The starting design is a 76-residue minibinder set against a bacterial DUF1801 domain-containing protein.

Target sequence: METAAAFIDEKIRSLDDWRGVTLARMRQLIHEAEPEIVEEVKWRGTPVFSRGGIVCTGETYKSVIKLTLAKGAALPDPASLFNSSLEGNVRRAIDLHEGEKIDEAAVALNLAKKPKSR

Starting design: SLEDELDEIYEKIFHPKKKYTLDQLREILRKLRRLRREAIRRGASRELIEFAEDLIKLTKEDIEVVREAEEARRRQ

A model of the two together, with the target as the first chain:
Amino acid sequence: METAAAFIDEKIRSLDDWRGVTLARMRQLIHEAEPEIVEEVKWRGTPVFSRGGIVCTGETYKSVIKLTLAKGAALPDPASLFNSSLEGNVRRAIDLHEGEKIDEAAVALNLAKKPKSR
Amino acid sequence: SLEDELDEIYEKIFHPKKKYTLDQLREILRKLRRLRREAIRRGASRELIEFAEDLIKLTKEDIEVVREAEEARRRQ
Repeated sequence: METAAAFIDEKIRSLDDWRGVTLARMRQLIHEAEPEIVEEVKWRGTPVFSRGGIVCTGETYKSVIKLTLAKGAALPDPASLFNSSLEGNVRRAIDLHEGEKIDEAAVALNLAKKPKSR
Repeated sequence: SLEDELDEIYEKIFHPKKKYTLDQLREILRKLRRLRREAIRRGASRELIEFAEDLIKLTKEDIEVVREAEEARRRQ
């Protein structure tokens, strides 16, 4: 394993369907929202995006791309994008499915908001 | 197995199906510390030990968030 970025590049490329395109687009939105984000690969191949702590993760499943915001419960989520992990105390997730329209401006807004507002 | 137990806890932390109470989170933390010690004792891979350590860190952060929320509720 060379770098986390190289691993994530390969994961995206190897996903020869809508999931690769979706993960690549979410990765781009994450970097746009937080230009200093750090890419890591943890927990047996999970892309992790960090800025002084985990900000979010991008997980790939057979029929879902799951974007989990580590402290999503503290975010206002005005577009009601969170549709998974809704029962949790801290984390919230956006499950993305094939053929869904993605409100990218709303995703970018959720990603740009600081999870711990002081 | 150690891997299976850590995977189960990962699912609870990242894909929760309920709100865990402070007591439940503290129980998860105790289990994670035990699993980490066992992994070290058995000479488990560095990756598995780091997985346990990461889950410990996340659980400690979750405990603090829940503790602060419960304290705020009591003041009301």

Binding is judged here by scoring the interfaces of predicted structures, so every structure and outcome is computed rather than measured.

The binder meets the target with its first helix, the loop after it, and its third helix. Its Tyr10, Phe14, Phe51, Asp54 and Leu58 gather around Trp43, on a target strand. The binder's loop runs along the target's Glu87 to Asn89, while its Asp7, Asp54 and Asp62 form salt bridges with the target's Arg44, Lys42 and Arg91, respectively. Each step mutates the binder and is compared with the parent sequence, the best design so far.

## Step 1: Lys19Gly

What happens when Lys19, in the binder's loop, becomes glycine?

Prediction: Affinity is essentially unchanged. Packing against target Asn89 disappears, but the backbone hydrogen bond to target Glu87 needs no side chain and survives. The parent sequence stays.

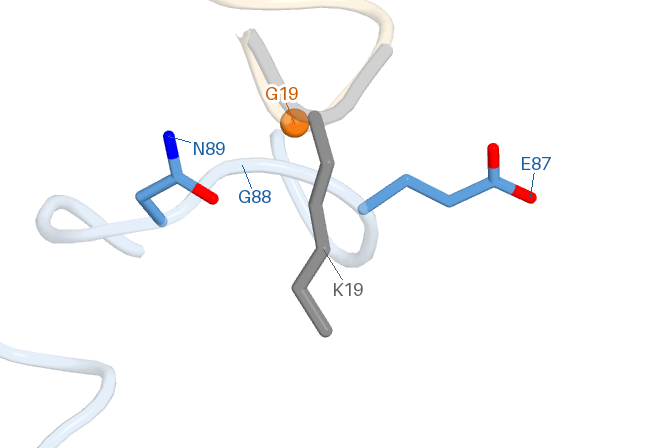
Lys19Gly near target Glu87, Gly88 and Asn89, with the old side chain gray, the new one orange and target residues blue. In every panel, a dashed line is a polar contact in that particular model; only those that persist from model to model count as bonds in the text.

## Step 2: Lys18Tyr and Asp62Asn

How does the binder fare with Lys18Tyr in the loop and Asp62Asn in the third helix?

Prediction: It scores far below the parent sequence, and the pair is dropped. Lys18 only grazed the target, whereas Asp62 lay against target Val90 and paired with Arg91. Removing that charge could be costly, but the mutant cannot be placed reliably, and neither mutation is tested alone.

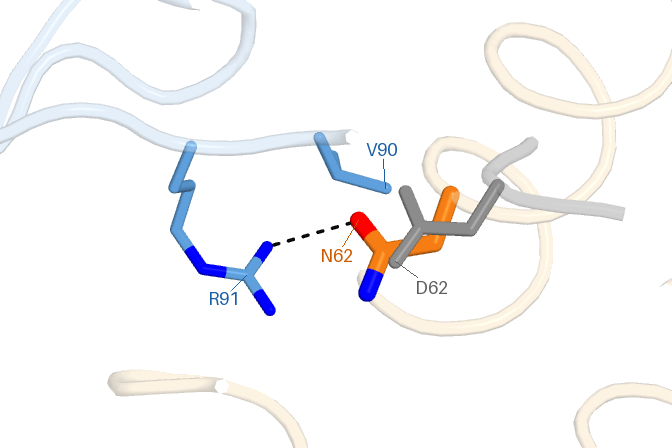
Asp62Asn beside target Val90 and Arg91.

## Step 3: Asp7Asn and Tyr20Phe

What follows from Asp7Asn in the first helix together with Tyr20Phe in the loop?

Prediction: Affinity holds level, so the parent sequence remains. The salt bridge to target Arg44 becomes a hydrogen bond, and residue 20 still bonds to target Asn89 through its backbone. Neither the aspartate's charge nor the tyrosine's hydroxyl appears essential.

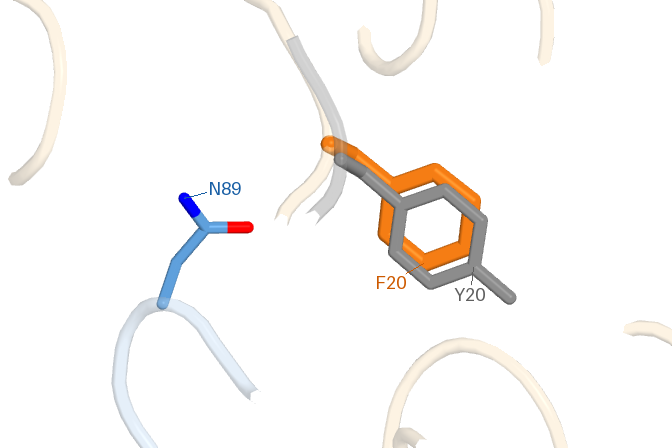
Tyr20Phe beside target Asn89.

## Step 4: Asp54Met

What does methionine do in place of the third helix's Asp54?

Prediction: It is predicted to impair binding and is not kept. Methionine still rests on target Trp43, but loses aspartate's hydrogen bond to that residue and its salt bridge to target Lys42. Binder Leu58 also leaves Trp43. Nonpolar contact seems a poor substitute for an acid here.

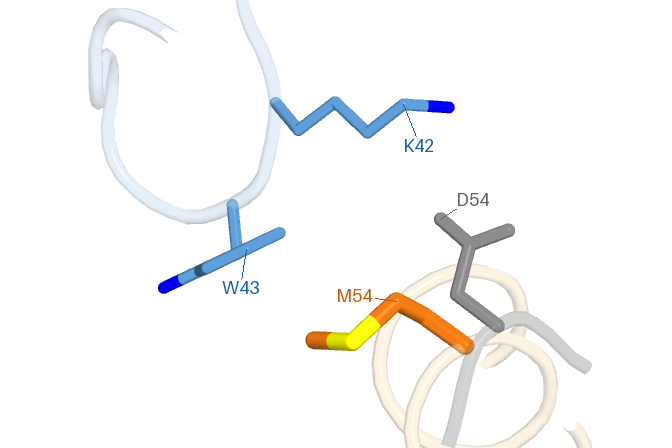
Asp54Met beside target Lys42 and Trp43.

## Step 5: Lys18Glu

Does reversing a loop charge with Lys18Glu matter?

Prediction: The mutant scores alongside the parent sequence, which stays. Either side chain only brushes target Glu87 and Gly88, probably too lightly for its charge to count.

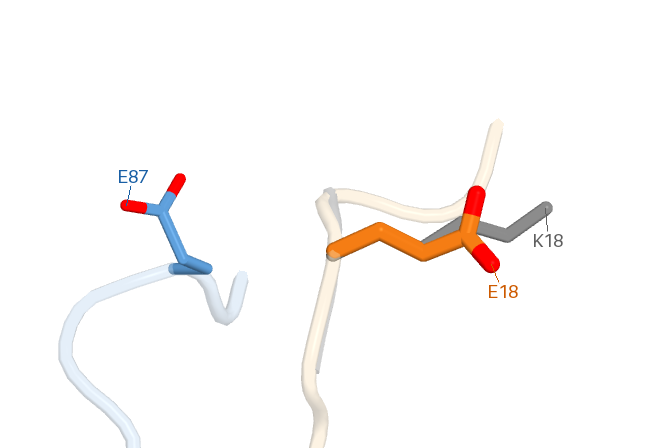
Lys18Glu near target Glu87.

## Step 6: Leu58Glu

What comes of putting an acid in the third helix with Leu58Glu?

Prediction: Affinity rises, and this becomes the parent sequence. Leucine packed against target Trp43. Glutamate keeps that contact, reaches target Ile54 and forms a salt bridge with Arg91, whose positive charge plausibly suits a polar partner. Binder Leu55 also settles on Trp43, although binder Asp54 loses its hydrogen bond there and Phe14 loses contact with target Thr68.

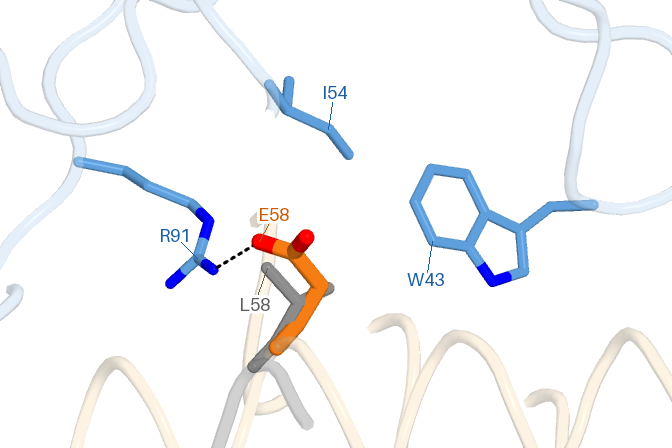
Leu58Glu among target Trp43, Ile54 and Arg91.

## Step 7: Lys17Ala

What is the effect of shortening a loop side chain with Lys17Ala?

Prediction: Affinity falls, so lysine stays. Both residues scarcely reach target Glu87, and local contacts do not explain the result. Farther away, binder Phe51 loses its packing on target Arg44, and Leu55 on target Trp43.

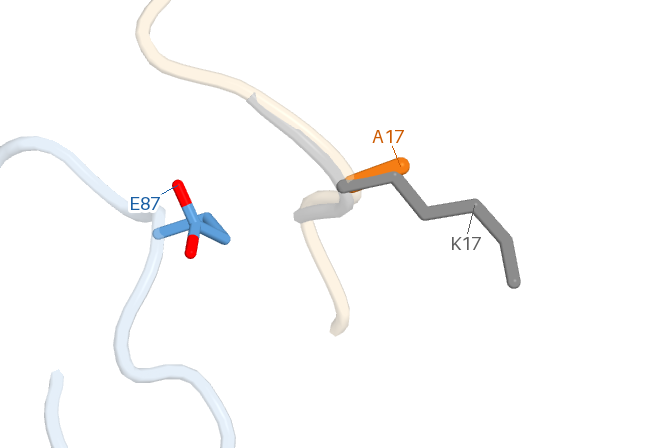
Lys17Ala near target Glu87.

## Step 8: Ile13Val and Phe51Asp

How do Ile13Val in the first helix and Phe51Asp in the third work together?

Prediction: The pair is predicted to boost binding, and both are carried forward. Residue 13 keeps its backbone hydrogen bond to target Arg91. Phe51 lay against target Trp43 and Arg44; aspartate still touches Trp43 and adds hydrogen bonds to it, including one to its backbone. These may offset lost contacts, such as binder Phe14's bond to target Ser85, but the two mutations cannot be credited separately.

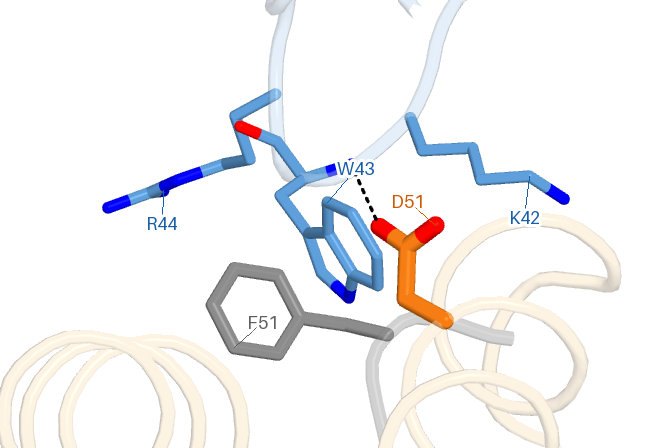
Phe51Asp beside target Lys42, Trp43 and Arg44.

## Step 9: Tyr10Lys and Tyr20Leu

What if two tyrosines are replaced, by Tyr10Lys in the first helix and Tyr20Leu in the loop?

Prediction: The result scores above the parent sequence and replaces it. Lysine's long chain packs on target Trp43 as tyrosine did, while its charge turns a hydrogen bond with target Glu59 into a salt bridge. Leu20 keeps the backbone bond to target Asn89. Binder His15 now packs on Glu59, and Glu11 bonds to target Tyr61 despite nearing Glu59's like charge. The salt bridge is a plausible contributor, though it is not tested alone.

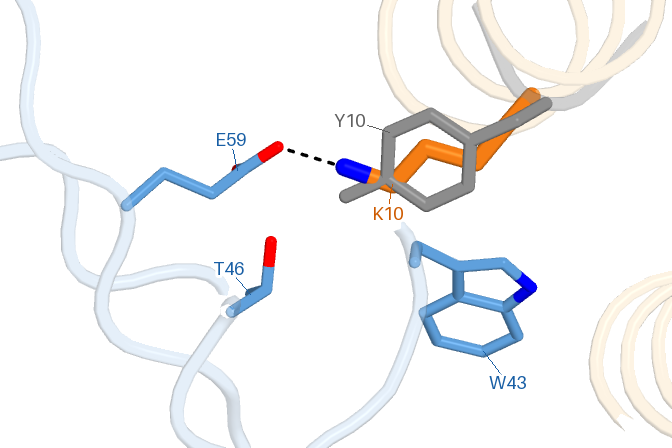
Tyr10Lys among target Trp43, Thr46 and Glu59.

## Step 10: Lys19Gln

How does the loop respond to the neutral glutamine of Lys19Gln?

Prediction: Affinity hardly moves, and the parent sequence stands. Lysine's packing on target Asn89 gives way to glancing contact with Glu87 and Asn89. As with glycine, that packing seems dispensable.

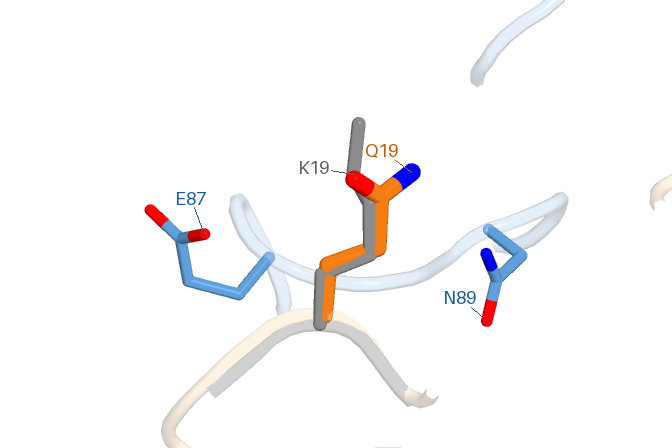
Lys19Gln near target Glu87 and Asn89.

## Step 11: Lys19Pro and Glu61Tyr

What results from Lys19Pro in the loop plus Glu61Tyr in the third helix?

Prediction: Together they are predicted to diminish binding, and neither is kept. Residue 19 shifts its packing from target Asn89 to Glu87. Binder residue 61, which only skimmed target Arg118, now lies against target Lys71 and Val90. However, binder His15 loses target Thr68 and Ser85, and Glu11 loses its bond to the target's Tyr61. Proline may distort the loop, though the new tyrosine could also be responsible.

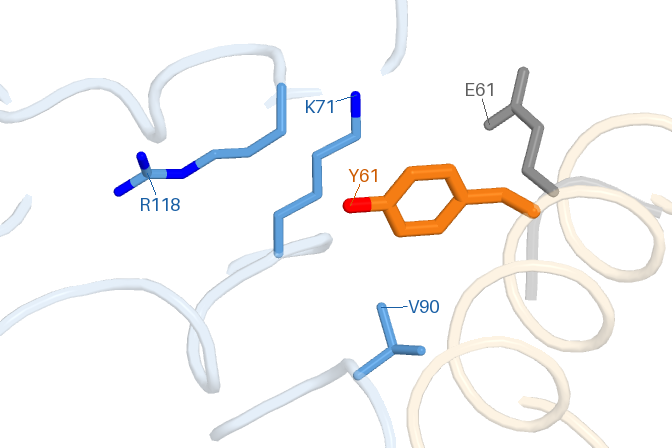
Glu61Tyr near target Lys71, Val90 and Arg118.

## Step 12: Glu58Gln

What changes when Glu58Gln neutralizes this acid in the third helix?

Prediction: The two designs score about equally, and glutamate stays. Packing on target Ile54 is lost, and the salt bridge with target Arg91 becomes a hydrogen bond. A polar partner for Arg91 therefore seems sufficient, even without a charge.

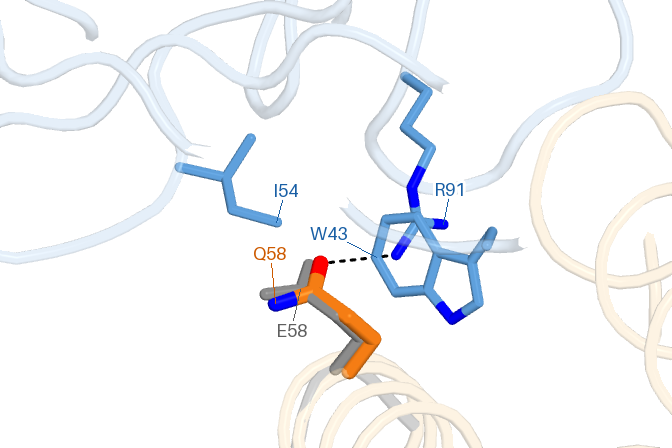
Glu58Gln among target Trp43, Ile54 and Arg91.

## Step 13: Pro16Ser and Asp51Glu

Where do Pro16Ser in the loop and Asp51Glu in the third helix leave the design?

Prediction: Affinity falls sharply, and both are discarded. Proline packed on target Gly88, which serine hardly reaches. The longer acid at 51 trades hydrogen bonds with target Trp43 for a hydrogen bond and salt bridge with Arg44. Binder Asp4, paired with Arg44 in the parent sequence, loses that bridge, and His15 loses contacts with target Glu59 and Ser85. Either mutation could contribute.

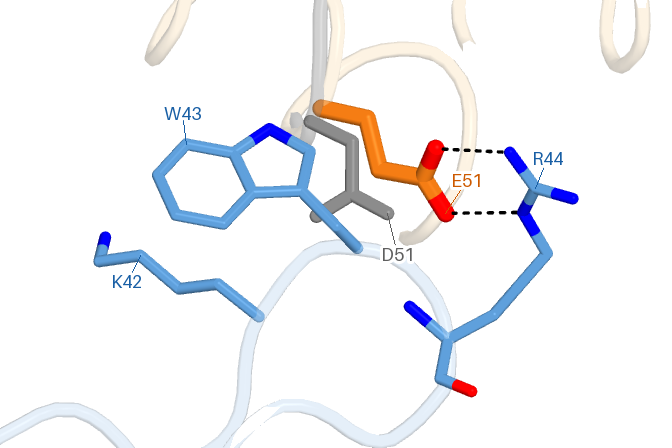
Asp51Glu beside target Lys42, Trp43 and Arg44.

## Step 14: Lys17His and Leu20Lys

How does the loop take Lys17His combined with Leu20Lys?

Prediction: The mutant scores below the parent sequence and is set aside. Residue 17 still grazes target Glu87, and residue 20 keeps its backbone bond to target Asn89. Binder Lys19 gains a backbone bond to Glu87, while Asp4 loses target Arg44. These contacts offer no clear cause.

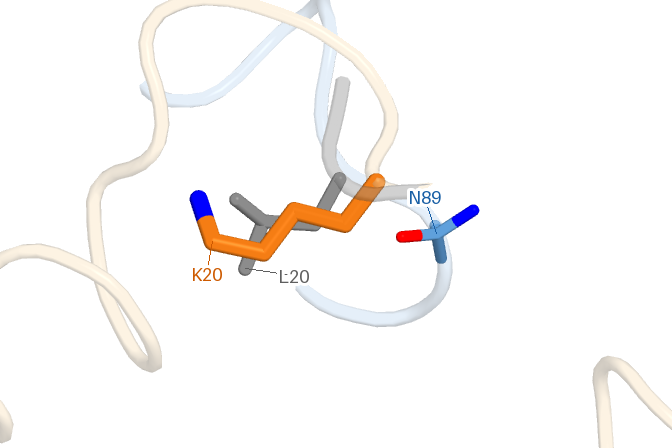
Leu20Lys beside target Asn89.

## Step 15: Pro16Arg

What does Pro16Arg do to the loop by itself?

Prediction: It is predicted to impair binding severely, so proline stays. Like serine, arginine makes only faint contact with target Gly88. Again binder His15 loses its packing on target Glu59 and its bond to Ser85, and Asp4 loses target Arg44. Proline's rigid ring probably shapes the loop so that its neighbor His15 sits well.

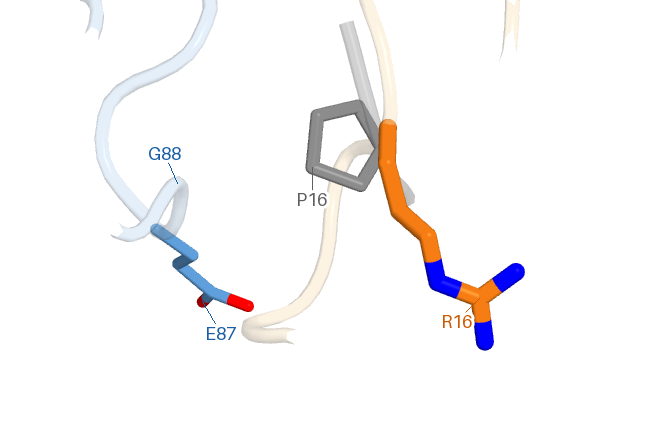
Pro16Arg near target Glu87 and Gly88.

## Step 16: Leu20Phe and Glu64Ser

What about Leu20Phe in the loop with Glu64Ser in the third helix?

Prediction: Affinity drops, leaving the parent sequence in place. The backbone bond from residue 20 to target Asn89 persists, and neither residue at 64 touches the target consistently. As in step 14, binder Lys19 gains a bond to target Glu87 and Asp4 loses Arg44, but the cause remains unclear.

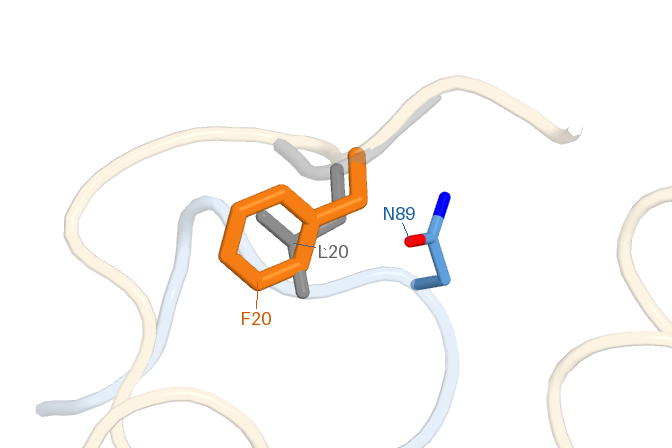
Leu20Phe beside target Asn89.

## Step 17: Phe14Met and Asp23Ala

How do Phe14Met in the first helix and Asp23Ala in the second affect the design?

Prediction: They are predicted to diminish binding and are not adopted. Methionine touches target Trp43 and Arg91 as phenylalanine did, and residue 23 has no lasting target contact before or after. Yet binder Asp4, His15 and Pro16 lose contacts with target Arg44, Glu59 and Gly88, respectively, suggesting an altered fit.

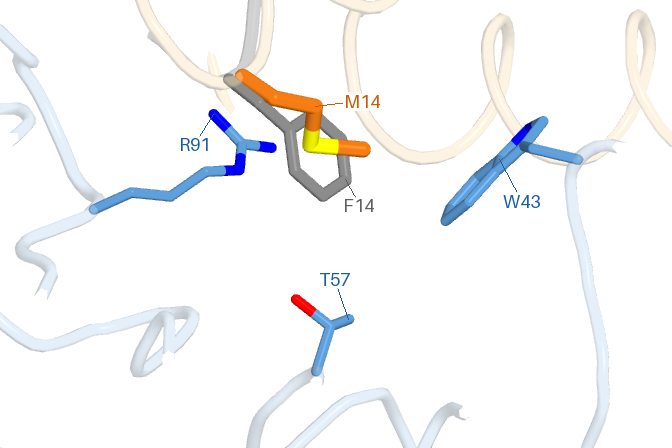
Phe14Met among target Trp43, Thr57 and Arg91.

## Step 18: Phe14Met

What does Phe14Met do with Asp23 left in place?

Prediction: Affinity again falls, so this mutation alone is enough to lower it, and phenylalanine stays. Contacts with target Trp43 and Arg91 remain, and binder Glu58 gains packing on Trp43. But binder Asp4, Glu11 and His15 lose contacts with target Arg44, Tyr61 and Glu59, respectively. A flat, rigid ring may seat the helix better than a flexible chain.

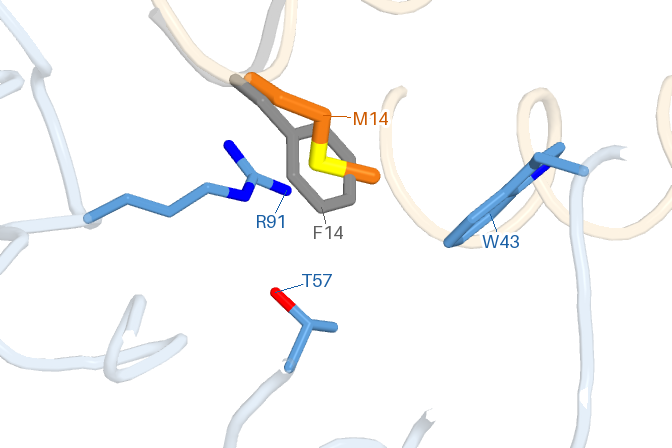
Phe14Met, as a single mutation, among target Trp43, Thr57 and Arg91.

## Step 19: Phe14Met and Glu58Met

What happens when Phe14Met is paired with Glu58Met in the third helix?

Prediction: This combination scores below the parent sequence and is dropped. Met14 touches target Arg91 but no longer Trp43. Met58 packs on both, giving up glutamate's salt bridge and its contact with target Ile54. Binder Leu55 gains packing on Trp43 while Asp54 loses it. Since Phe14Met already lowers predicted affinity, the share due to Glu58Met is uncertain.

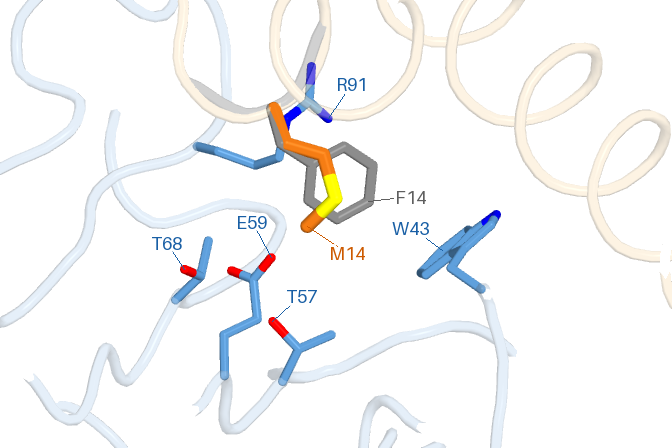
Phe14Met among target Trp43, Thr57, Glu59, Thr68 and Arg91.

## The resulting design

The best design overall comes from step 9 and carries Tyr10Lys, Ile13Val, Tyr20Leu, Phe51Asp and Leu58Glu. Its predicted affinity is far above the starting design's, and its interface is modelled with confidence.

Final sequence: SLEDELDEIKEKVFHPKKKLTLDQLREILRKLRRLRREAIRRGASRELIEDAEDLIKETKEDIEVVREAEEARRRQ

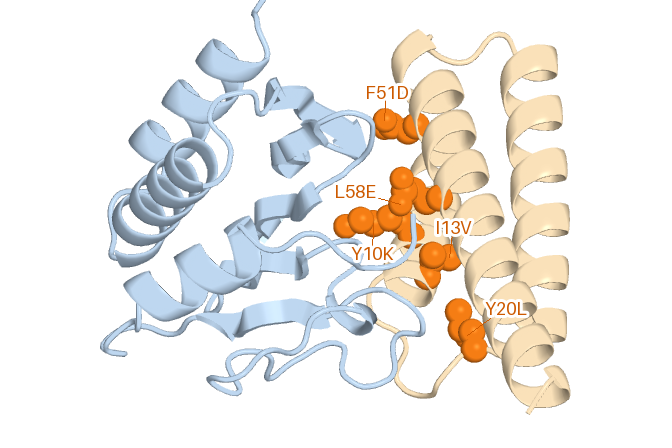
The whole final complex, with the target pale blue, the binder pale orange and side chains that differ from the start as orange spheres.

## What the target asks of a binder

The predictions favor a binder that surrounds target Trp43 while meeting nearby charges with polar side chains. The clearest preferences are phenylalanine at binder position 14, against target Trp43 and Arg91; proline at 16, against target Gly88; aspartate at 54, for target Lys42; and glutamate or glutamine at 58, for target Arg91. Lys10 facing target Glu59 and Asp51 bonding to target Trp43 also belong to the favored design, though each arrived with another mutation. Binder His15 and Asp62 look worth keeping, on less direct evidence.

Binder positions 18 and 19 tolerate some substitutions, and 13 and 20 bond through their backbones. The predictions argue against methionine at 14 or 54, replacing Pro16, and trimming Lys17 to alanine. They also discourage judging a mutation by its own contacts alone, since several that add or preserve contacts come with losses elsewhere in the interface.